Scientist: The target is TsaE, a tRNA threonylcarbamoyladenosine biosynthesis protein from Gammaproteobacteria. Its site is mostly loops, with some helix and strand residues.

The target sequence: MPATLELTLDTPESQMDFGAHLARALKPPCVIFLEGDLGTGKTTLTRGILRGLGHSGVVRSPTYTLVEPYALNDLELYHFDLYRLGDPEELDYLGPRDLLGKAAVWVIEWPERGAGFLPKPDLRIQLVHLDVGRRLTLNALSPSGQTLLADVISVSDVSAQHLRADT

The starting 85-residue minibinder: GVDEYEAEFKRLLADHDYDGLKRLIAEFARYAARIGLDRVAYSASAAHEDLVFNLADGVDLDDDEEDAREEMELVFNEAREKLAQ

Predicted starting complex, target first:
């Protein structure tokens, strides 16, 4: 089972396309951490995931509300942006344990701001700027995360620029 | 200050000047950071990123404009609130 996938994505469109590709492999429950500086495309990747799950509306980072819920056909998705989170204990008031239903996916931007009060991640995605495009590094942090990466790799288009998997 | 940025934002929005909107929001984010309003600067930067990607998608410009207006209204209101304290 692969533990790491690294790829380079040249354009915002390719980040959205990869998000949609990732969405096809998602099986709830799943906790995804998105780590990266502003402008690395965390929300663009989330838009791709939501589009791949059938959402057709506007997607924006919930910077003021901290969380935005999406009710989709087969699951619920919660998109968090924790940059503005003050005390991590505030997450207990948002009810993250109450939001973890049997059919939920969590996509969490700036998860370090909530350290100690978040569920353990299944997948960590680190996004960094390149001169052209972005590098995404996906790390499986659980057995279900490893299954997710294996599914992503098994259906990957050969047009991905750099695809490297470790076990 | 903040009021001048908001007036220009509203003018650019009414004119559907998307390049101007992108530029103005980025300028406001830098302004907010410069005066120590880091959380305001973050939210302005997030709004800028949202607008850039939504406009590049080109699916529904009316929805993109309404989203930008709603998001920046919160940003400008917070900036004024912090500076009044």
């Amino acid at each position: 089972m692969p533990a790491t996938l690294e790829l380079t994505l040249d354009t915002p469109e390719s980040q959205m396309d990869f998000g949609a590709h990732l969405a096809r492999a998602l099986k709830p429950p799943c906790v995804i951490f998105l780590e990266g500086d502003l402008g690395t495309g965390k929300t663009t990747l989330t838009r791709g995931i939501l589009r791949g799950l059938g959402h057709s509306g506007v997607v924006r980072s919930p910077t003021y509300t901290l969380v935005e819920p999406y009710a989709l056909n087969d699951l619920e998705l919660y998109h968090f942006d924790l940059y503005r989170l003050g005390d991590p204990e505030e997450l207990d008031y948002l009810g993250p344990r109450d939001l973890l239903g049997k059919a939920a996916v969590w996509v969490i931007e700036w998860p370090e701001r909530g350290a100690g009060f978040l569920p353990k991640p299944d997948l960590r995605i680190q996004l960094v700027h390149l001169d052209v495009g972005r590098r995404l590094t996906l790390n499986a942090l659980s057995p279900s995360g490893q299954t997710l990466l294996a599914d992503v790799i098994s259906v990957s288009d050969v047009s991905a620029q750099h695809l490297r998997a470790d076990t | 200050g903040v009021d001048e940025y908001e007036a220009e934002f509203k003018r650019l929005l009414a004119d559907h000047d998307y390049d101007g909107l992108k530029r103005l929001i980025a300028e406001f984010a830098r302004y907010a950071a410069r005066i120590g309003l880091d959380r305001v600067a973050y939210s302005a930067s997030a709004a800028h990123e949202d607008l850039v990607f939504n406009l590049a998608d080109g699916v529904d410009l009316d929805d993109d404009e309404e989203d930008a207006r709603e998001e920046m209204e919160l940003v400008f209101n917070e900036a004024r609130e912090k500076l009044a304290q």

Colleague: The structures and binding effects are all computed rather than measured, so they may be mistaken.

Scientist: Is the binder mutation Asp67→Met predicted to be better, worse or the same as the start?

Colleague: Better, so it is kept. In the binder's helix 4, Asp67 forms a salt bridge with target Arg60. Methionine gives that up but lies against both Arg60 and target Val58, while binder Asp50 gains hydrogen bonds to target Ser61. A flexible nonpolar chain seems to suit this patch.

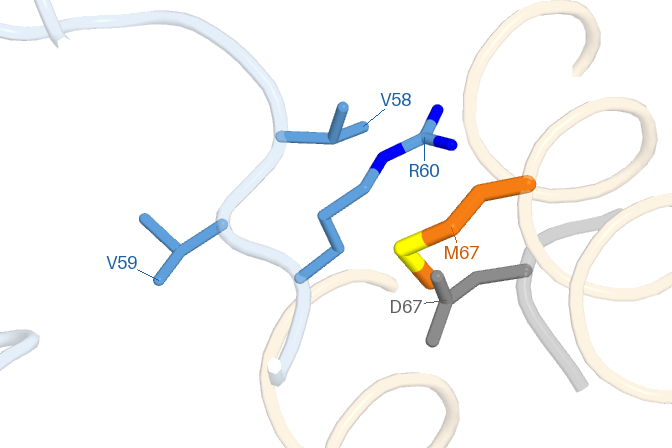
Asp67→Met beside target Val58, Val59 and Arg60, with the old side chain gray, the new one orange and target residues blue. Throughout, dashed lines are the polar contacts of just the one model drawn; the discussion ignores those that don't recur across predictions.

Scientist: Would Arg39→Leu + Phe53→Ile bind less well than the best design so far?

Colleague: No, it is predicted to bind better, and both helix 3 mutations carry forward. Leucine removes a positive charge near target Arg84, keeps the backbone hydrogen bond to it, and rests against it and target Tyr83. Isoleucine loses phenylalanine's contact with target Pro12 but retains Thr44 and Arg47. That arginine trades its bond to binder Asp50 for bonds to Asn54 and Asp57. Neither mutation can take sole credit.

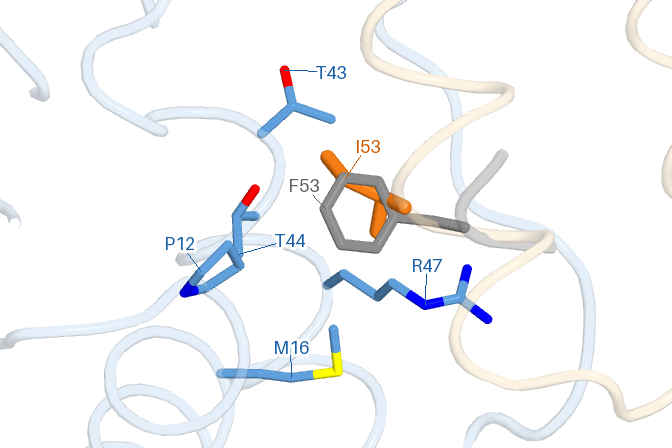
Phe53→Ile near target Pro12, Thr44 and Arg47.

Scientist: If Ser43→Leu were made, would binding suffer?

Colleague: Yes, severely in the prediction, so serine stays. From helix 3, it hydrogen-bonds to target Thr63 and Arg84. Leucine touches target Thr63 and Tyr64 but has no hydroxyl to make those bonds, which probably explains the drop.

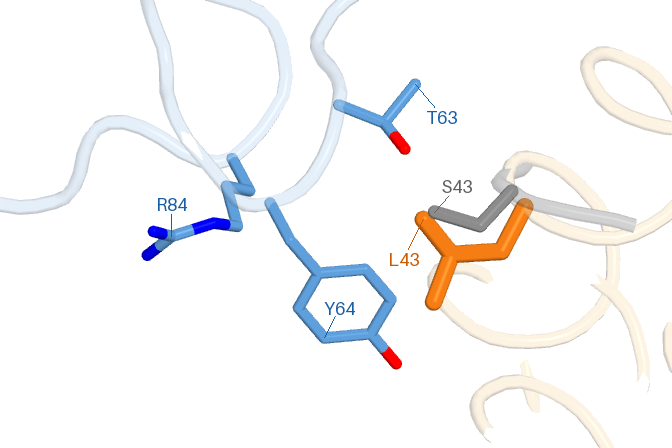
Ser43→Leu among target Thr63, Tyr64 and Arg84.

Scientist: Following Asp50→Thr + Ile53→Phe + Leu74→Met, how does the binder compare?

Colleague: Its modelled binding is far worse than that of the best design so far. Thr50, on helix 3, loses aspartate's hydrogen bond to the backbone of target Ser61. Phe53 regains target Pro12, and Met74, on helix 4, meets target Tyr64 as leucine does. Binder Asp57 also loses its salt bridge to target Arg47. The missing polar contacts may matter, but this step isolates no cause.

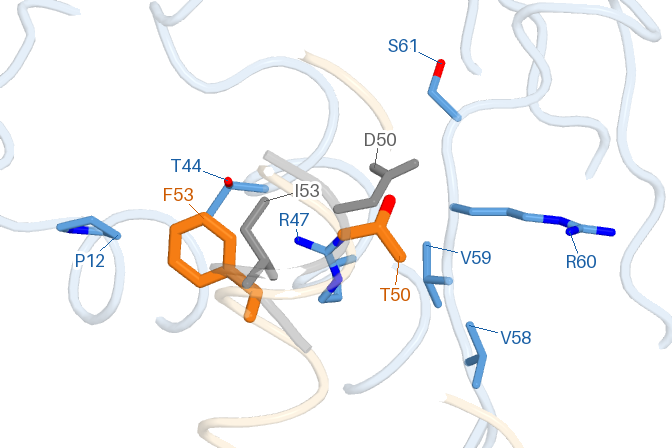
Ile53→Phe and Asp50→Thr with target Pro12, Arg47, Arg60 and Ser61.

Scientist: Does Tyr42→Met + Ile53→Leu + Glu78→Ile lose affinity?

Colleague: Yes, a great deal of predicted affinity. Binder Tyr42, on helix 3, nestles among target Leu38, Thr63 and Tyr83 and hydrogen-bonds to Asp81 and Trp110. Binder Glu78, on helix 4, bonds to target Tyr64 and Arg84. Their replacements lack those polar groups, but the variant cannot be placed reliably on the target, so its contacts, including Leu53's, are unknown.

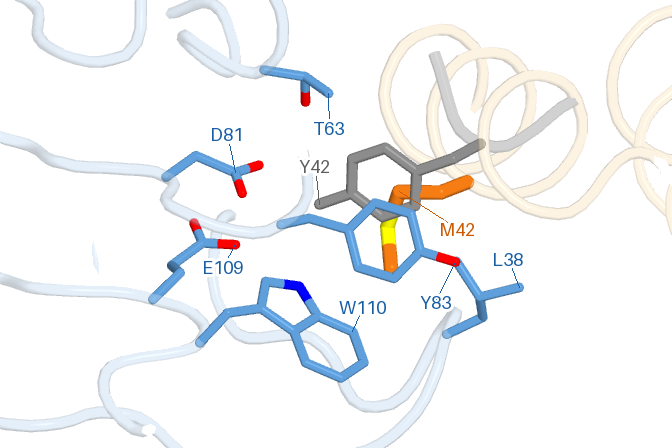
Tyr42→Met with target Leu38, Asp81, Tyr83 and Trp110.

Scientist: Would Leu39→Phe + Asn54→Gln + Asp57→Ser outcompete the best design so far?

Colleague: No, it is expected to lose by a wide margin. Along helix 3, Phe39 adds contact with target Thr63 and Tyr64, but Gln54 lacks asparagine's hydrogen bond to the backbone of target Val59, and Ser57 forfeits the salt bridges to target Arg47 and Arg51. The extra packing apparently cannot make up for those losses.

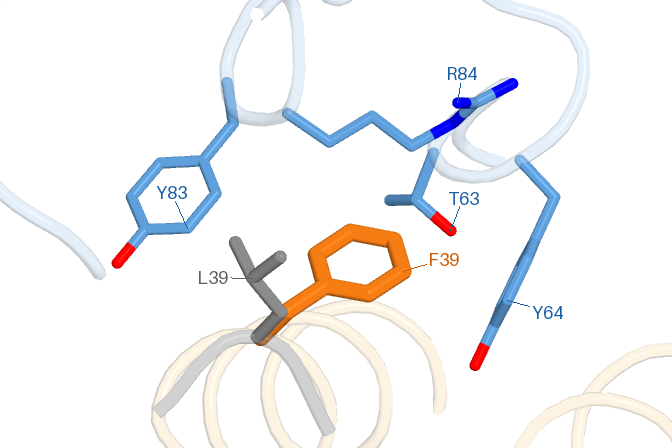
Leu39→Phe beside target Thr63, Tyr64, Tyr83 and Arg84.

Scientist: Is Leu39→Pro + Asp57→Glu + Asp64→Ile better, worse or the same?

Colleague: About the same by prediction, so it is not adopted. Proline loses leucine's packing but keeps the backbone hydrogen bond to target Arg84. Glu57 stays paired with target Arg51 and lies against Met16 and Arg47, without the salt bridge to the latter. Binder position 64, on helix 4, only grazes target Val58 either way. Gains and losses may cancel.

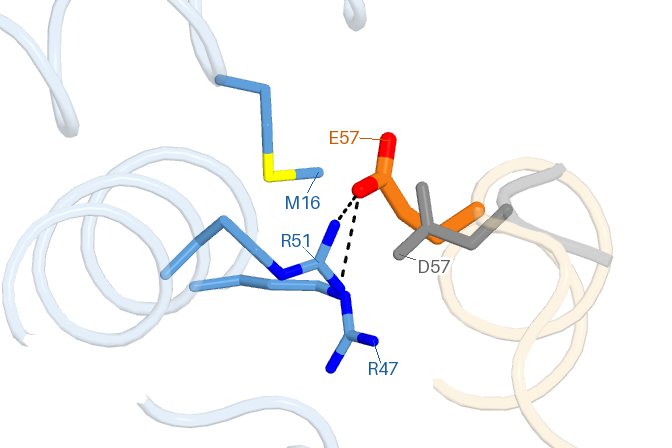
Asp57→Glu near target Met16, Arg47 and Arg51.

Scientist: Would Tyr42→Leu bind less well than the best design so far?

Colleague: Yes, predicted binding is far weaker, and no dependable bound arrangement emerges. This step isolates the tyrosine, suggesting that a nonpolar side chain alone cannot replace its ring and its hydrogen bonds to target Asp81 and Trp110.

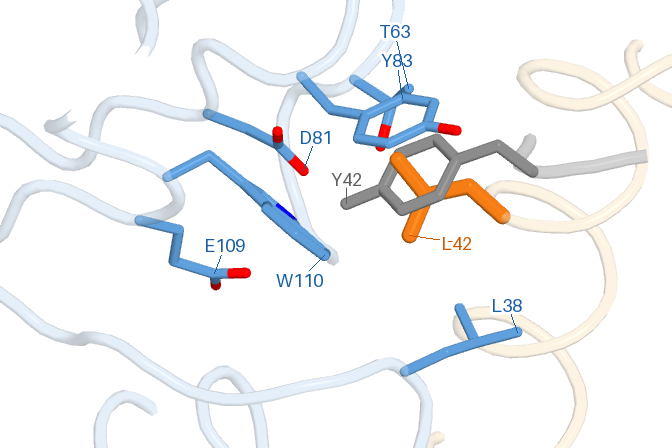
Tyr42→Leu with target Leu38, Asp81, Tyr83 and Trp110.

Scientist: With Leu39→Arg + Ser43→Ala + Met67→Tyr, would binding suffer?

Colleague: Yes, the computed loss is large. Arg39 puts a positive charge back beside target Arg84, and Ala43 drops serine's hydrogen bonds to target Thr63 and Arg84. Tyr67 touches target Val58 as well as Arg60. Repulsion and the missing hydroxyl are plausible causes, though they cannot be separated here.

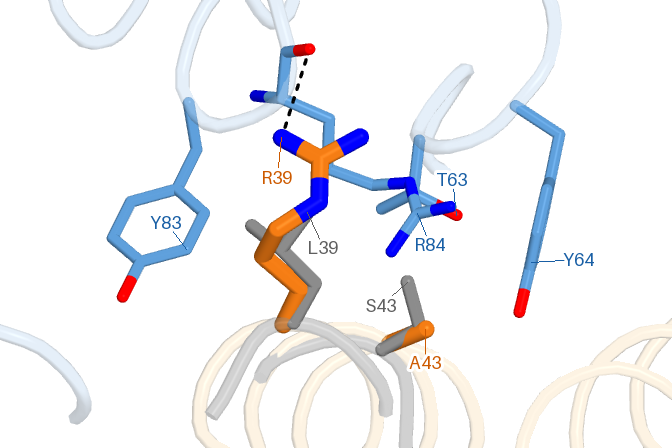
Leu39→Arg and Ser43→Ala by target Thr63, Tyr64, Tyr83 and Arg84.

Scientist: After Glu49→Gly + Asp64→Ile + Glu71→Gln, how does the binder compare?

Colleague: It is predicted to bind better and becomes the best design so far. Binder Glu49, on helix 3, skims target Gly39, Gly41, Lys42 and Thr44, whereas glycine makes no lasting contact. Ile64 still just brushes target Val58. On helix 4, Glu71 leans on target Arg60, which glutamine hardly reaches. Binder Asp50 engages target Ser61 more fully, but the mutated residues' own contacts don't explain the gain.

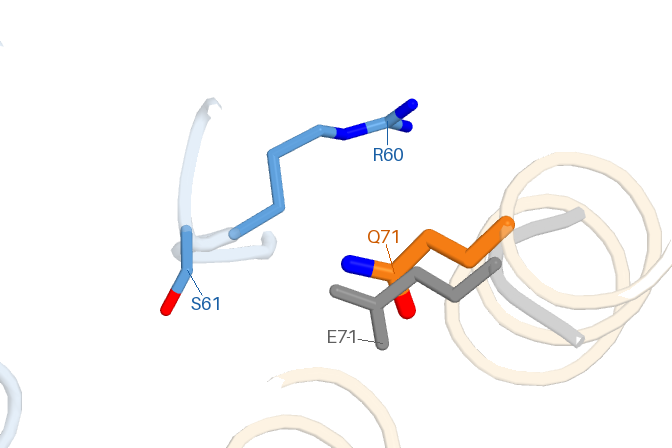
Glu71→Gln near target Arg60 and Ser61.

Scientist: Does Asn54→Met + Asp63→Ile cost affinity?

Colleague: Yes, modelled affinity falls sharply. Met54 still meets target Val58 but loses asparagine's hydrogen bonds to target Arg47 and the Val59 backbone. Binder position 63, on helix 4, stays at the fringe, so the lost amide is the likelier cause.

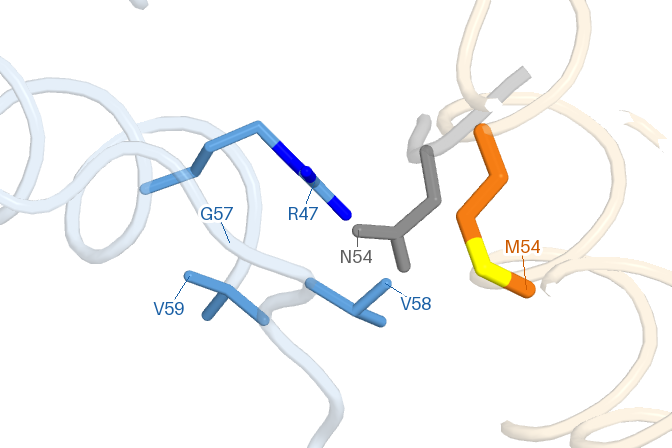
Asn54→Met beside target Arg47, Val58 and Val59.

Scientist: Would Ser43→Phe outcompete the best design so far?

Colleague: No, the prediction is that it would lose. The ring lies against target Thr63, Tyr64 and Arg84, without serine's hydrogen bonds. The setback is plain, though milder than leucine's in an earlier design, so bulk alone seems an incomplete explanation.

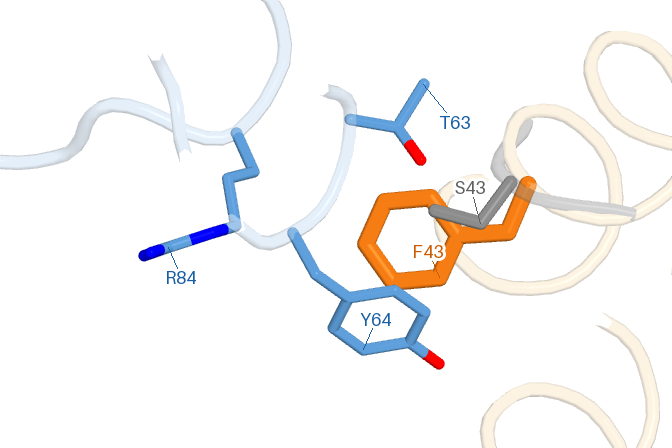
Ser43→Phe among target Thr63, Tyr64 and Arg84.

Scientist: Does Val59→Gln + Leu74→Tyr come out better, worse or the same?

Colleague: Far worse in predicted binding. In a binder loop, Gln59 keeps valine's contacts with target Gly57 and Val58 and adds a hydrogen bond to the backbone of target Ser56. Tyr74, like leucine, touches target Tyr64. However, binder Ser43 loses hold of target Tyr64 and Arg84, and binder Leu39 loses its backbone bond to that arginine, so the harm may be indirect.

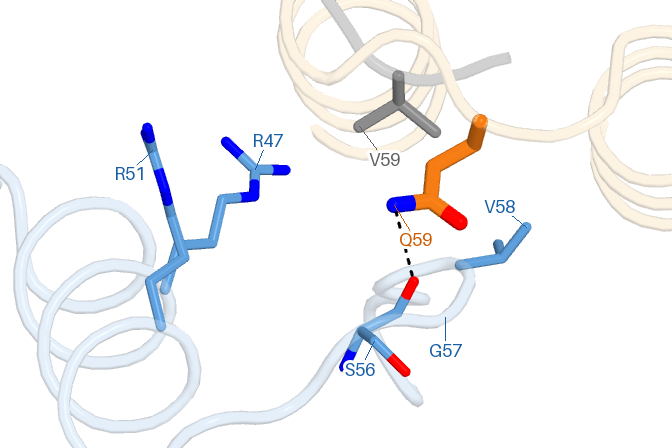
Val59→Gln near target Ser56, Gly57 and Val58.

Scientist: Would Tyr42→Ile bind less well?

Colleague: Yes, much less well, as modelled. Isoleucine still reaches target Leu38 and Tyr83 but not Thr63, Asp81 or Trp110, and binder Ser43 loses its hydrogen bond to target Thr63. The pocket appears to need tyrosine's length and hydroxyl.

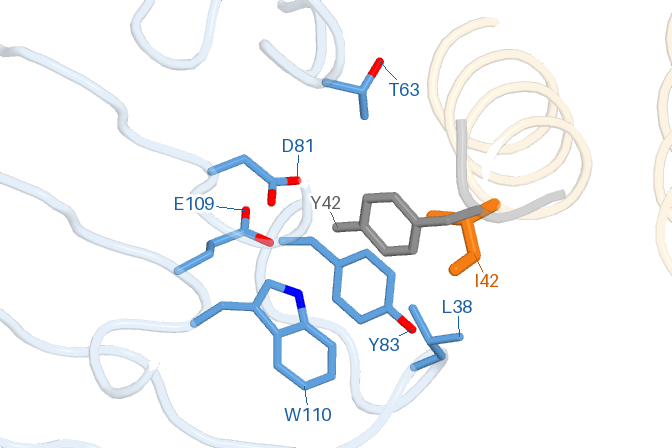
Tyr42→Ile with target Leu38, Asp81, Tyr83 and Trp110.

Scientist: If Ile53→Leu + Glu78→Asp were made, would binding suffer?

Colleague: No, it is expected to hold about steady, and the best design so far stands. Leu53 keeps target Arg47 while losing Thr43 and Thr44. Asp78, though shorter than glutamate, preserves the hydrogen bond to target Tyr64 and the salt bridge to Arg84, which may be why little changes.

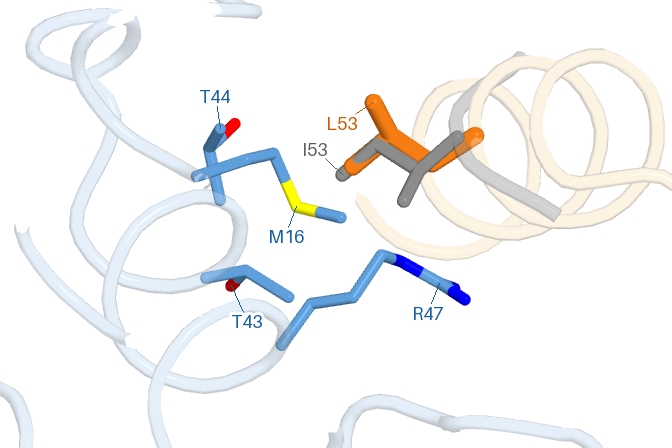
Ile53→Leu near target Met16, Thr43, Thr44 and Arg47.

Scientist: Which design is best overall?

Colleague: The one carrying Arg39→Leu + Glu49→Gly + Phe53→Ile + Asp64→Ile + Asp67→Met + Glu71→Gln. It is predicted to bind far better than the start, with a confidently modelled interface.

Its sequence: GVDEYEAEFKRLLADHDYDGLKRLIAEFARYAARIGLDLVAYSASAAHGDLVINLADGVDLDDIEEMAREQMELVFNEAREKLAQ

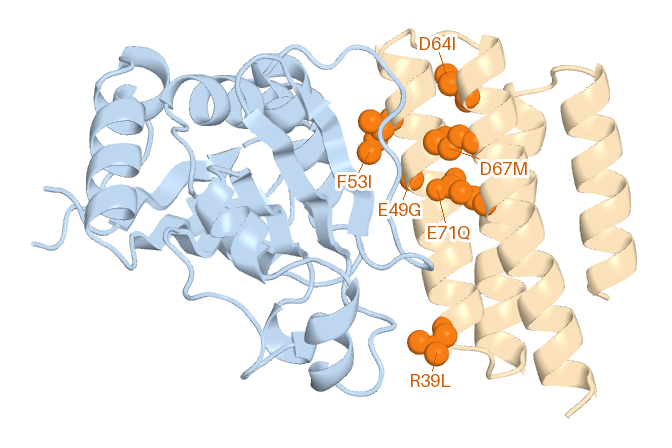
The whole final complex, with the target pale blue, the binder pale orange and side chains that differ from the start as orange spheres.

Scientist: What does this target want from a binder?

Colleague: The predictions favor an interface carried by binder helix 3, with Tyr42 reaching target Asp81 and Trp110, and Ser43 offering a small hydroxyl to target Thr63 and Arg84. Combined mutations suggest keeping binder Asp50 and Asn54 to bond with the target's loop backbone, and an acid at 57 facing target Arg47 and Arg51.

Around these, they favor moderately sized nonpolar side chains at binder positions 39, 53, 59 and 74, methionine at 67, and an acid at 78 for target Tyr64 and Arg84, although only 67 is changed on its own. They argue against replacing Tyr42 or Ser43, placing positive charge beside target Arg84, or giving up helix 3's hydrogen bonds for nonpolar bulk.